Target, peptidoglycan-associated lipoprotein from Alphaproteobacteria: MEDMDTQESLDAASEASLIYFGYDRYDLSSDARTGLQAQASWLQAHSSVKVTVEGHCDERGTREYNLALGDRRANSVKNYLVALGIDPSRIHTVSYGKERPAVTGTGATSWSMNRRGYTRVN

Starting binder, a nanobody numbered sequentially along its chain: QVQLQESGGGLVQAGGSLRLSCAASGNLSRAQFKGWYRQAPGKEREFVAGITRTGTTDYADSVKGRFTISRDNAKNTVYLQMNSLKPEDTAVYYCAVVWGLYGTSYEFETYWGQGTQVTVSS

Predicted structure:
């Protein structure tokens, strides 16, 4: 049996490593928590892997405000994974605020997809 | 390739309700974003409502409190419940799905349905 410590393996187990947030919020929806349970199970099965949780925002608001909001989003994800039993030393956080959009443009579609937490395998 | 089929449109009196459905040929649980848009004659297509893969929803201000987006992943279907309809809601309504691989390349692709006419008489 071969374990794969790759982003592709994590994405397959969790159907992408993305969690979405509501406008100006950093709380986790029930579906987000279900997705994170799948991520935690994967991390437990791949015990040597470390990840970085990226926090991201849509374009609205200042860079400084969104940097802080992204940090709260990343930490919401980390805190939940830790509560599920993942060692905190395996989970790093970073906020990109609004500086790294997944979808460029203005409007609700882009904003919805940019308000996200992303779990990246190091 | 995802194919989308809208249904549920029609003629309704102001104050009435309609429920639109959008059935997909692919597994919608993997779509990152599912949404409804509308286009009235002589106007640009506008966002109405959307739901992300992890369940966060967004609405245009003009429909908040009256319209509800939902999904049934087992049926590969997204719905738009439209209550308290007004003549200004008259439009062709389109289902759209943003599908994509996530990771090193944010390669997202948007698929559109054919549209269904909603007409609200005064």

All structures and binding effects here are computed, not measured, and may be mistaken. The starting binder's CDR2 lies along the target strand Leu18–Tyr20, while CDR1 and CDR3 meet the helix carrying Thr109, Ser112 and Met113. Framework residues contribute too, including a salt bridge from binder Arg71 to target Asp31. Each variant is made from and compared with the reference, the best design so far.

D58Q/Y102W changes CDR2 and CDR3. Binder Asp58 hydrogen-bonds to target Ser112 and forms a salt bridge with Arg115; binder Tyr102 rests on target Leu18 and Tyr118 and hydrogen-bonds to Arg116. The variant is predicted to bind far less tightly than the starting design. It has no reliable pose. Losing the charge or enlarging the ring could be responsible.

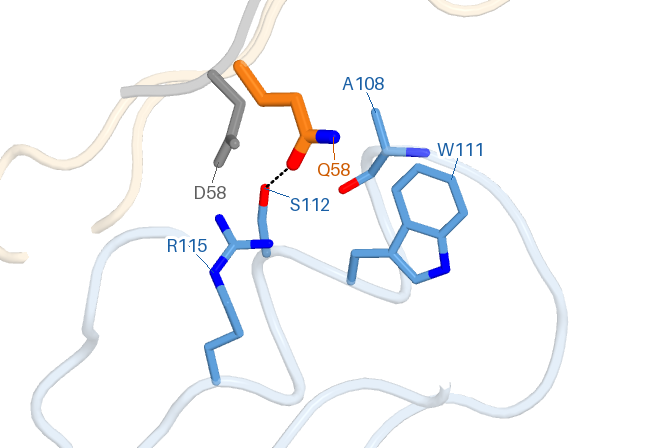
D58Q near target Ser112 and Arg115, with the old side chain gray, the new one orange and target residues blue. Only one of the repeated predictions is pictured each time, with dashes for its possible hydrogen bonds; only those that persist from model to model count as bonds in the text.

V98I lengthens a CDR3 side chain that lies against target Met113. The prediction is that binding goes up, and the variant becomes the reference. Ile98 keeps that contact, and its extra carbon probably fits the flexible, nonpolar methionine more snugly. Elsewhere, binder Tyr102 reaches target Asp11, and binder Tyr106 leaves target Ala102.

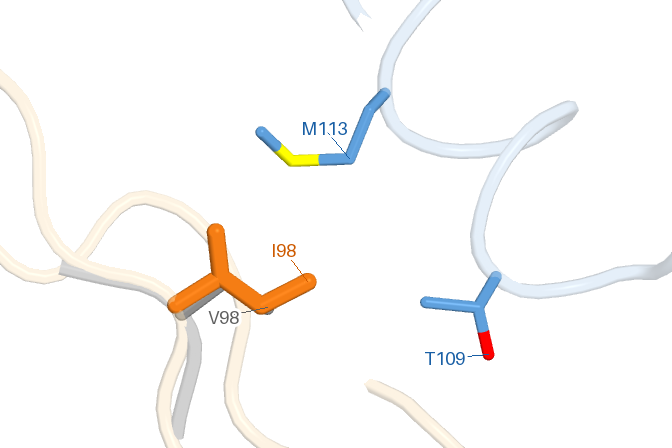
V98I with target Thr109 and Met113.

Q32R/D58F replaces CDR1 Gln32, which hydrogen-bonds to target Tyr20 and touches Met113, and binder Asp58, the partner of target Arg115. The computed change in binding is a large decrease. No dependable pose emerges. Phenylalanine cannot form the salt bridge, and arginine may be too long for position 32, but their effects cannot be separated.

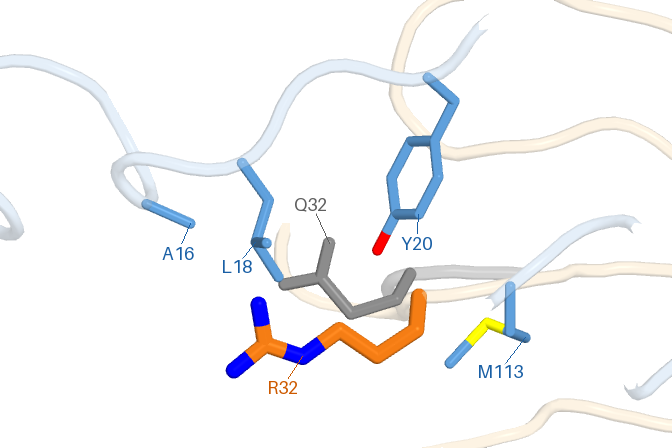
Q32R laid onto the reference pose, with target Leu18, Tyr20 and Met113.

Q32I/T54E alters binder Gln32 again, together with CDR2 Thr54, which nestles against target Ile19, Asp31 and Ala32 and hydrogen-bonds to the Tyr20 backbone and, through its own backbone, to Ser29. With these changes, modelled binding appears greatly diminished. The binder's placement is uncertain. Isoleucine has no side-chain hydrogen bond to offer, and glutamate would plausibly be repelled by target Asp31.

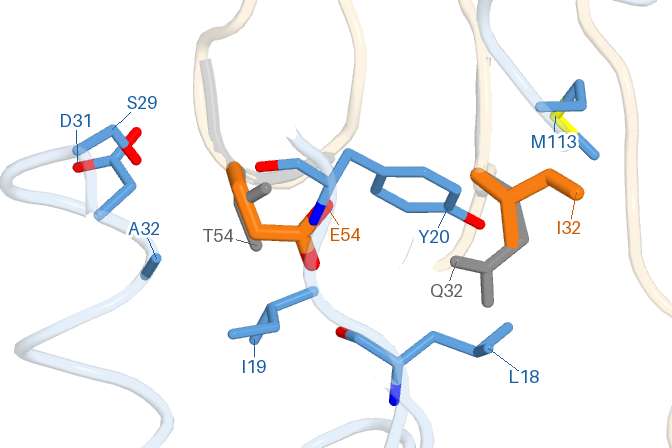
Q32I/T54E laid onto the reference pose, with target Ile19, Tyr20, Asp31 and Met113.

T56V/D58E makes two conservative changes in CDR2. Binder Thr56 hydrogen-bonds to the backbone of target Tyr20 and touches Phe21, while binder Asp58 pairs with target Arg115. Relative to the reference, the variant is expected to bind better, and both changes are carried forward. Val56 gives up the hydrogen bond but lies against both aromatic residues, and Glu58 retains the salt bridge. Binder Phe108 also trades target Val103 for Leu18. Nonpolar packing, a longer acid or both may explain the gain.

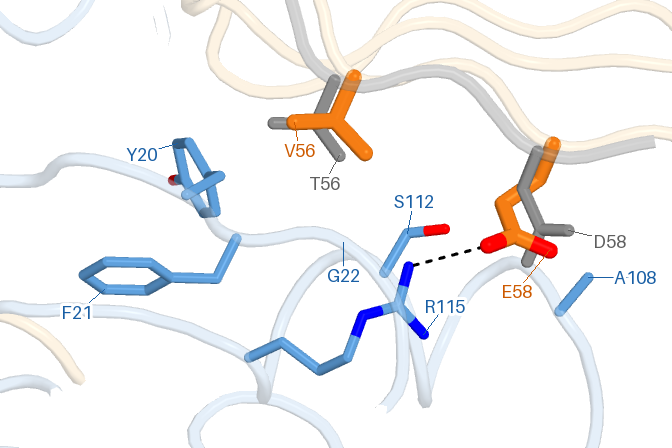
T56V/D58E with target Tyr20, Phe21 and Arg115.

R53G/E58I removes two CDR2 charges: Arg53, which hydrogen-bonds to the backbone of target Glu15 and Leu18, and Glu58, paired with target Arg115. The variant is likely to bind far more weakly than the reference. Gly53 only grazes target Tyr20, and Ile58 touches Ser112 with no salt bridge. Losing polar anchors on both sides of the loop probably loosens it.

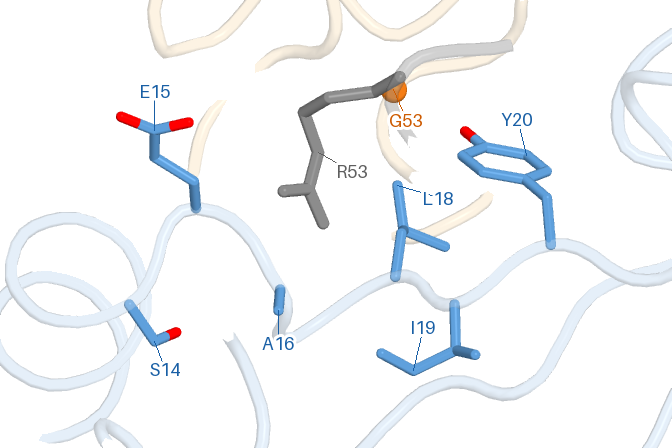
R53G with target Glu15, Leu18 and Tyr20.

T52I/S105K replaces CDR2 Thr52, which sits against target Tyr20, and CDR3 Ser105, which touches target Tyr118. The prediction is that binding falls steeply. The variant has no trustworthy pose to explain why, although either larger side chain might crowd the neighboring tyrosine.

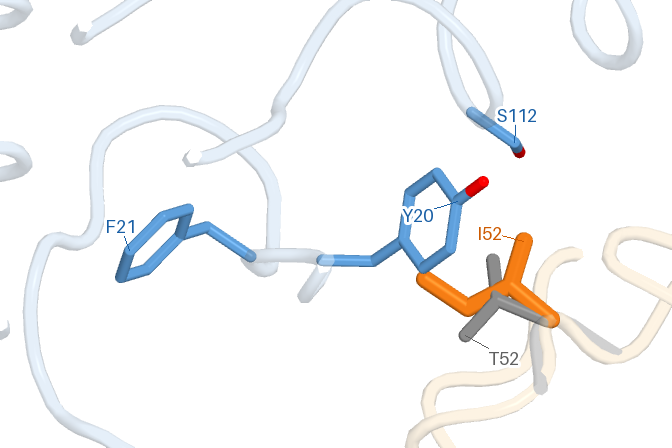
T52I laid onto the reference pose, with target Tyr20, Phe21 and Ser112.

W99I/G100K changes two CDR3 residues that have no persistent contact with the target. The computed change in binding is an increase, making this the new reference. Ile99 still makes no steady contact, but Lys100 lies against target Leu18, a surface suited to the hydrocarbon part of lysine. Binder Tyr106 gains packing and a hydrogen bond with target Arg116, while binder Arg53 gains packing on target Glu15 and loses its bond to Leu18. Either change may help by reshaping the loop.

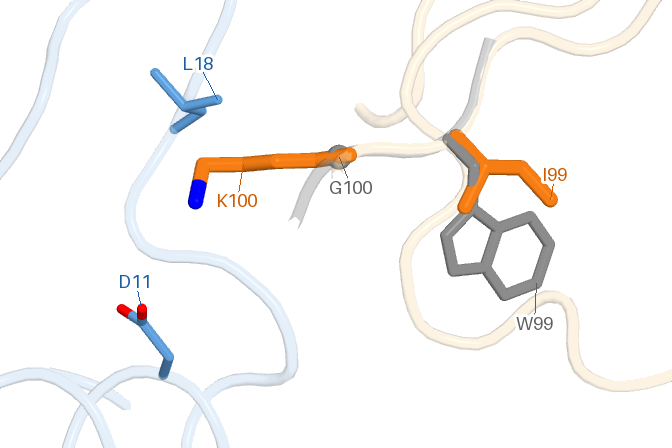
W99I/G100K with target Asp11 and Leu18.

R53Y/Y106L replaces binder Arg53, now held to target Glu15 by packing, a salt bridge and a hydrogen bond to its backbone, and binder Tyr106, which touches target Leu18, Ala102 and Arg116 and hydrogen-bonds to the last. In the model, binding appears essentially unaffected, so the reference stands. Tyr53 spreads over target Glu15, Leu18 and Tyr20 and bonds to the Leu18 backbone. Leu106 keeps target Leu18 and Ala102 but loses Arg116. Both changes may be tolerated, or a gain may offset a loss.

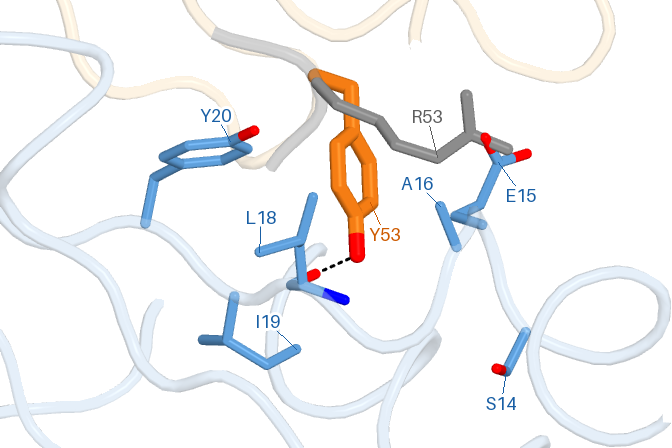
R53Y with target Glu15, Leu18 and Tyr20.

T54W/T104F enlarges binder Thr54, tucked against target Ile19, Asp31 and Ala32, and CDR3 Thr104, which has no steady target contact. Relative to the reference, predicted binding is far worse. Trp54 touches more of the target but loses the hydrogen bond to the Tyr20 backbone, forming one to the Leu18 backbone instead; Phe104 finds no lasting partner. Binder Arg53 loses its hydrogen bond to target Glu15, and binder Val56 leaves target Tyr20. The bulky indole may disturb its CDR2 neighbors, so wider contact need not mean a better fit.

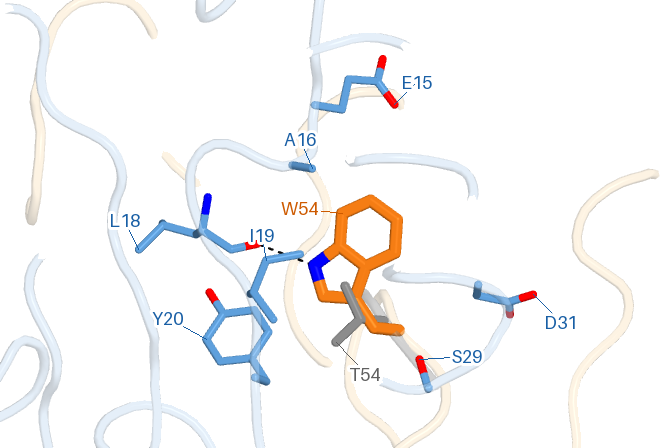
T54W with target Leu18, Ile19, Tyr20 and Asp31.

R53K changes only the binder's partner for target Glu15. The variant is likely to bind about as well as the reference and is not adopted. Lys53 preserves the packing and the hydrogen bond to the backbone without the salt bridge, suggesting that this charge pair adds little.

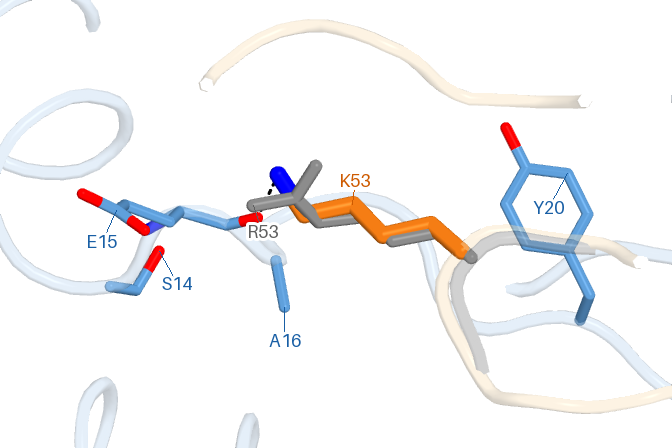
R53K with target Glu15, Ala16 and Tyr20.

G103S adds a small side chain at a CDR3 position with no regular target contact. The prediction is that binding rises, and the variant becomes the reference. Ser103 touches target Glu8 and hydrogen-bonds to Asp11. A neutral hydroxyl is a good donor for this acidic helix, and replacing glycine may also steady the loop.

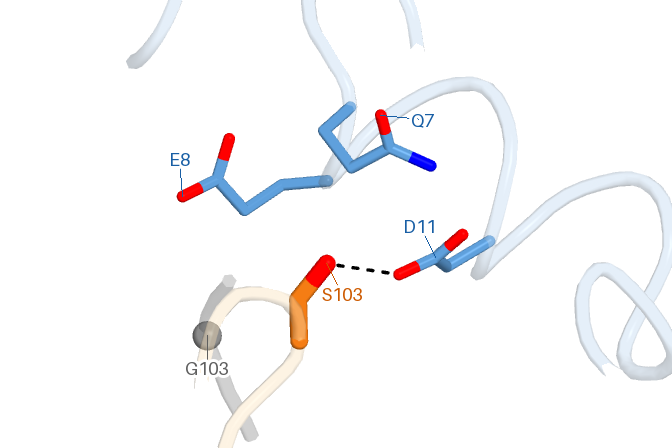
G103S with target Gln7, Glu8 and Asp11.

S103D puts an acid in place of the binder serine that contacts target Glu8 and Asp11. The computed change in binding is a large decrease. Asp103 makes no steady contact, and binder Thr104 and Tyr106 lose target Gln7 and Leu18, respectively. Repulsion between carboxylates probably pushes the loop away from the helix.

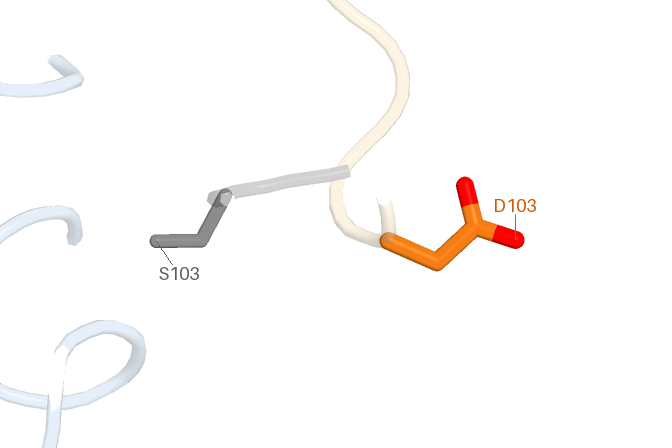
S103D with the reference binder laid onto the new pose and no target residue near enough to draw.

S103G/F108Y restores glycine at binder position 103 and adds a hydroxyl to CDR3 Phe108, which lies on target Ala102, Val103 and Met113. With this pair, predicted binding appears diminished. Tyr108 keeps all of those partners, whereas Gly103 loses target Glu8 and Asp11. Undoing the serine could account for the decline, leaving the effect of tyrosine unclear.

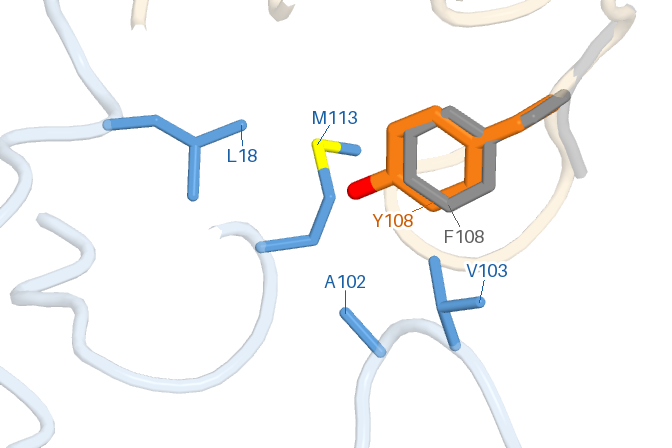
F108Y with target Ala102, Val103 and Met113.

F108K places a charge at binder position 108, over the same nonpolar target patch. Relative to the reference, it is expected to bind far worse. Lys108 retains only target Val103, the pose shifts, and binder Lys100 and Ser103 lose their hold on target Leu18, Glu8 and Asp11. The ring seems to anchor CDR3 on a surface ill suited to a charged amine.

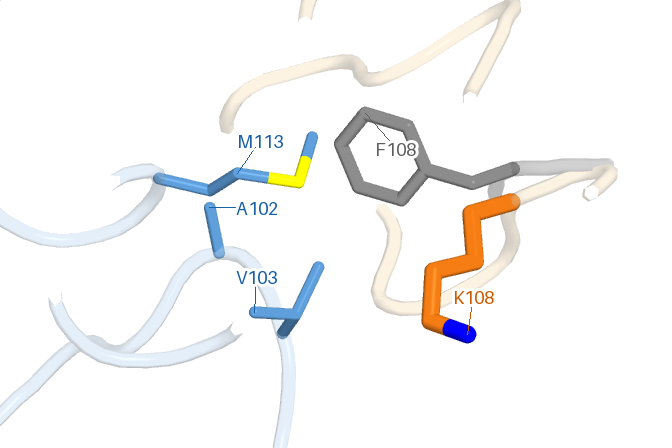
F108K with target Ala102, Val103 and Met113.

S29N/F33I changes CDR1, where binder Ser29 brushes target Glu15 and binder Phe33 covers target Thr109, Ser112 and Met113. The variant is likely to bind much less tightly than the reference. Asn29 has no steady contact, and Ile33 no longer reaches target Thr109. Poorer coverage of the helix is a plausible cause, though neither change is tested alone.

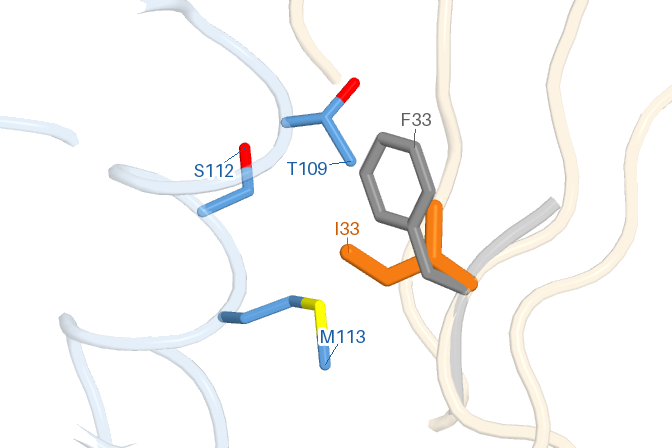
F33I with target Thr109, Ser112 and Met113.

T104A/Y106D replaces binder Thr104, which touches target Gln7, and binder Tyr106, which spans target Leu18, Ala102 and Arg116. The prediction is that binding goes down. Ala104 touches target Met4 instead, and Asp106 keeps target Ala102 and forms a salt bridge with Arg116 but loses Leu18. The new charge pair may not repay the lost nonpolar packing, which leucine at this position retains.

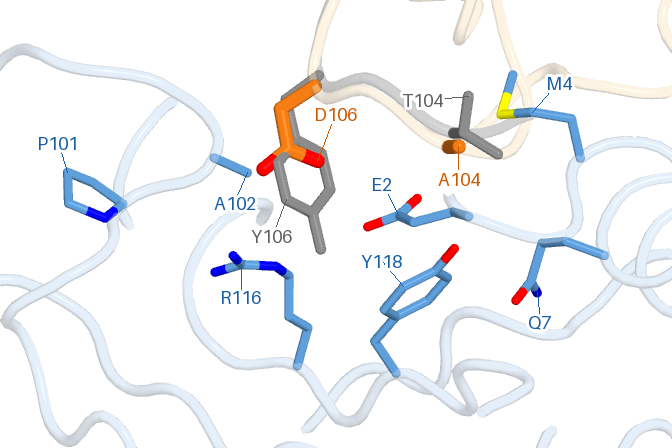
T104A/Y106D with target Met4, Gln7, Ala102 and Arg116.

The best design overall carries T56V/D58E/V98I/W99I/G100K/G103S and is predicted to bind far better than the starting nanobody, with a confidently modelled interface.

Final binder: QVQLQESGGGLVQAGGSLRLSCAASGNLSRAQFKGWYRQAPGKEREFVAGITRTGVTEYADSVKGRFTISRDNAKNTVYLQMNSLKPEDTAVYYCAVIIKLYSTSYEFETYWGQGTQVTVSS

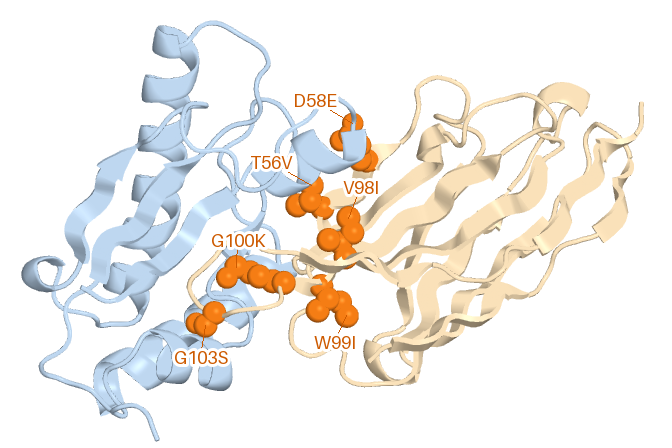
The final complex, with the target pale blue, the binder pale orange and side chains that differ from the start as orange spheres.

The predictions favor a binder that covers the nonpolar surface around target Met113 with Phe33, Ile98 and Phe108, and lays Val56 against target Tyr20 and Phe21. They favor an acid at binder position 58 for target Arg115, since every variant lacking one fares far worse, though always alongside a second change. Binder Ser103 supplies a small, neutral donor for target Asp11, and Lys100 and Tyr106 provide packing on target Leu18. Binder position 53 is more permissive, apparently accepting long or aromatic side chains that can hydrogen-bond to the target backbone.

The clearest changes to avoid are an acid at binder position 103 and lysine at 108. On the weaker evidence of paired changes, the predictions also favor keeping binder Gln32 and the compact Thr52 and Thr54 around target Tyr20, and avoiding an acid at binder position 106.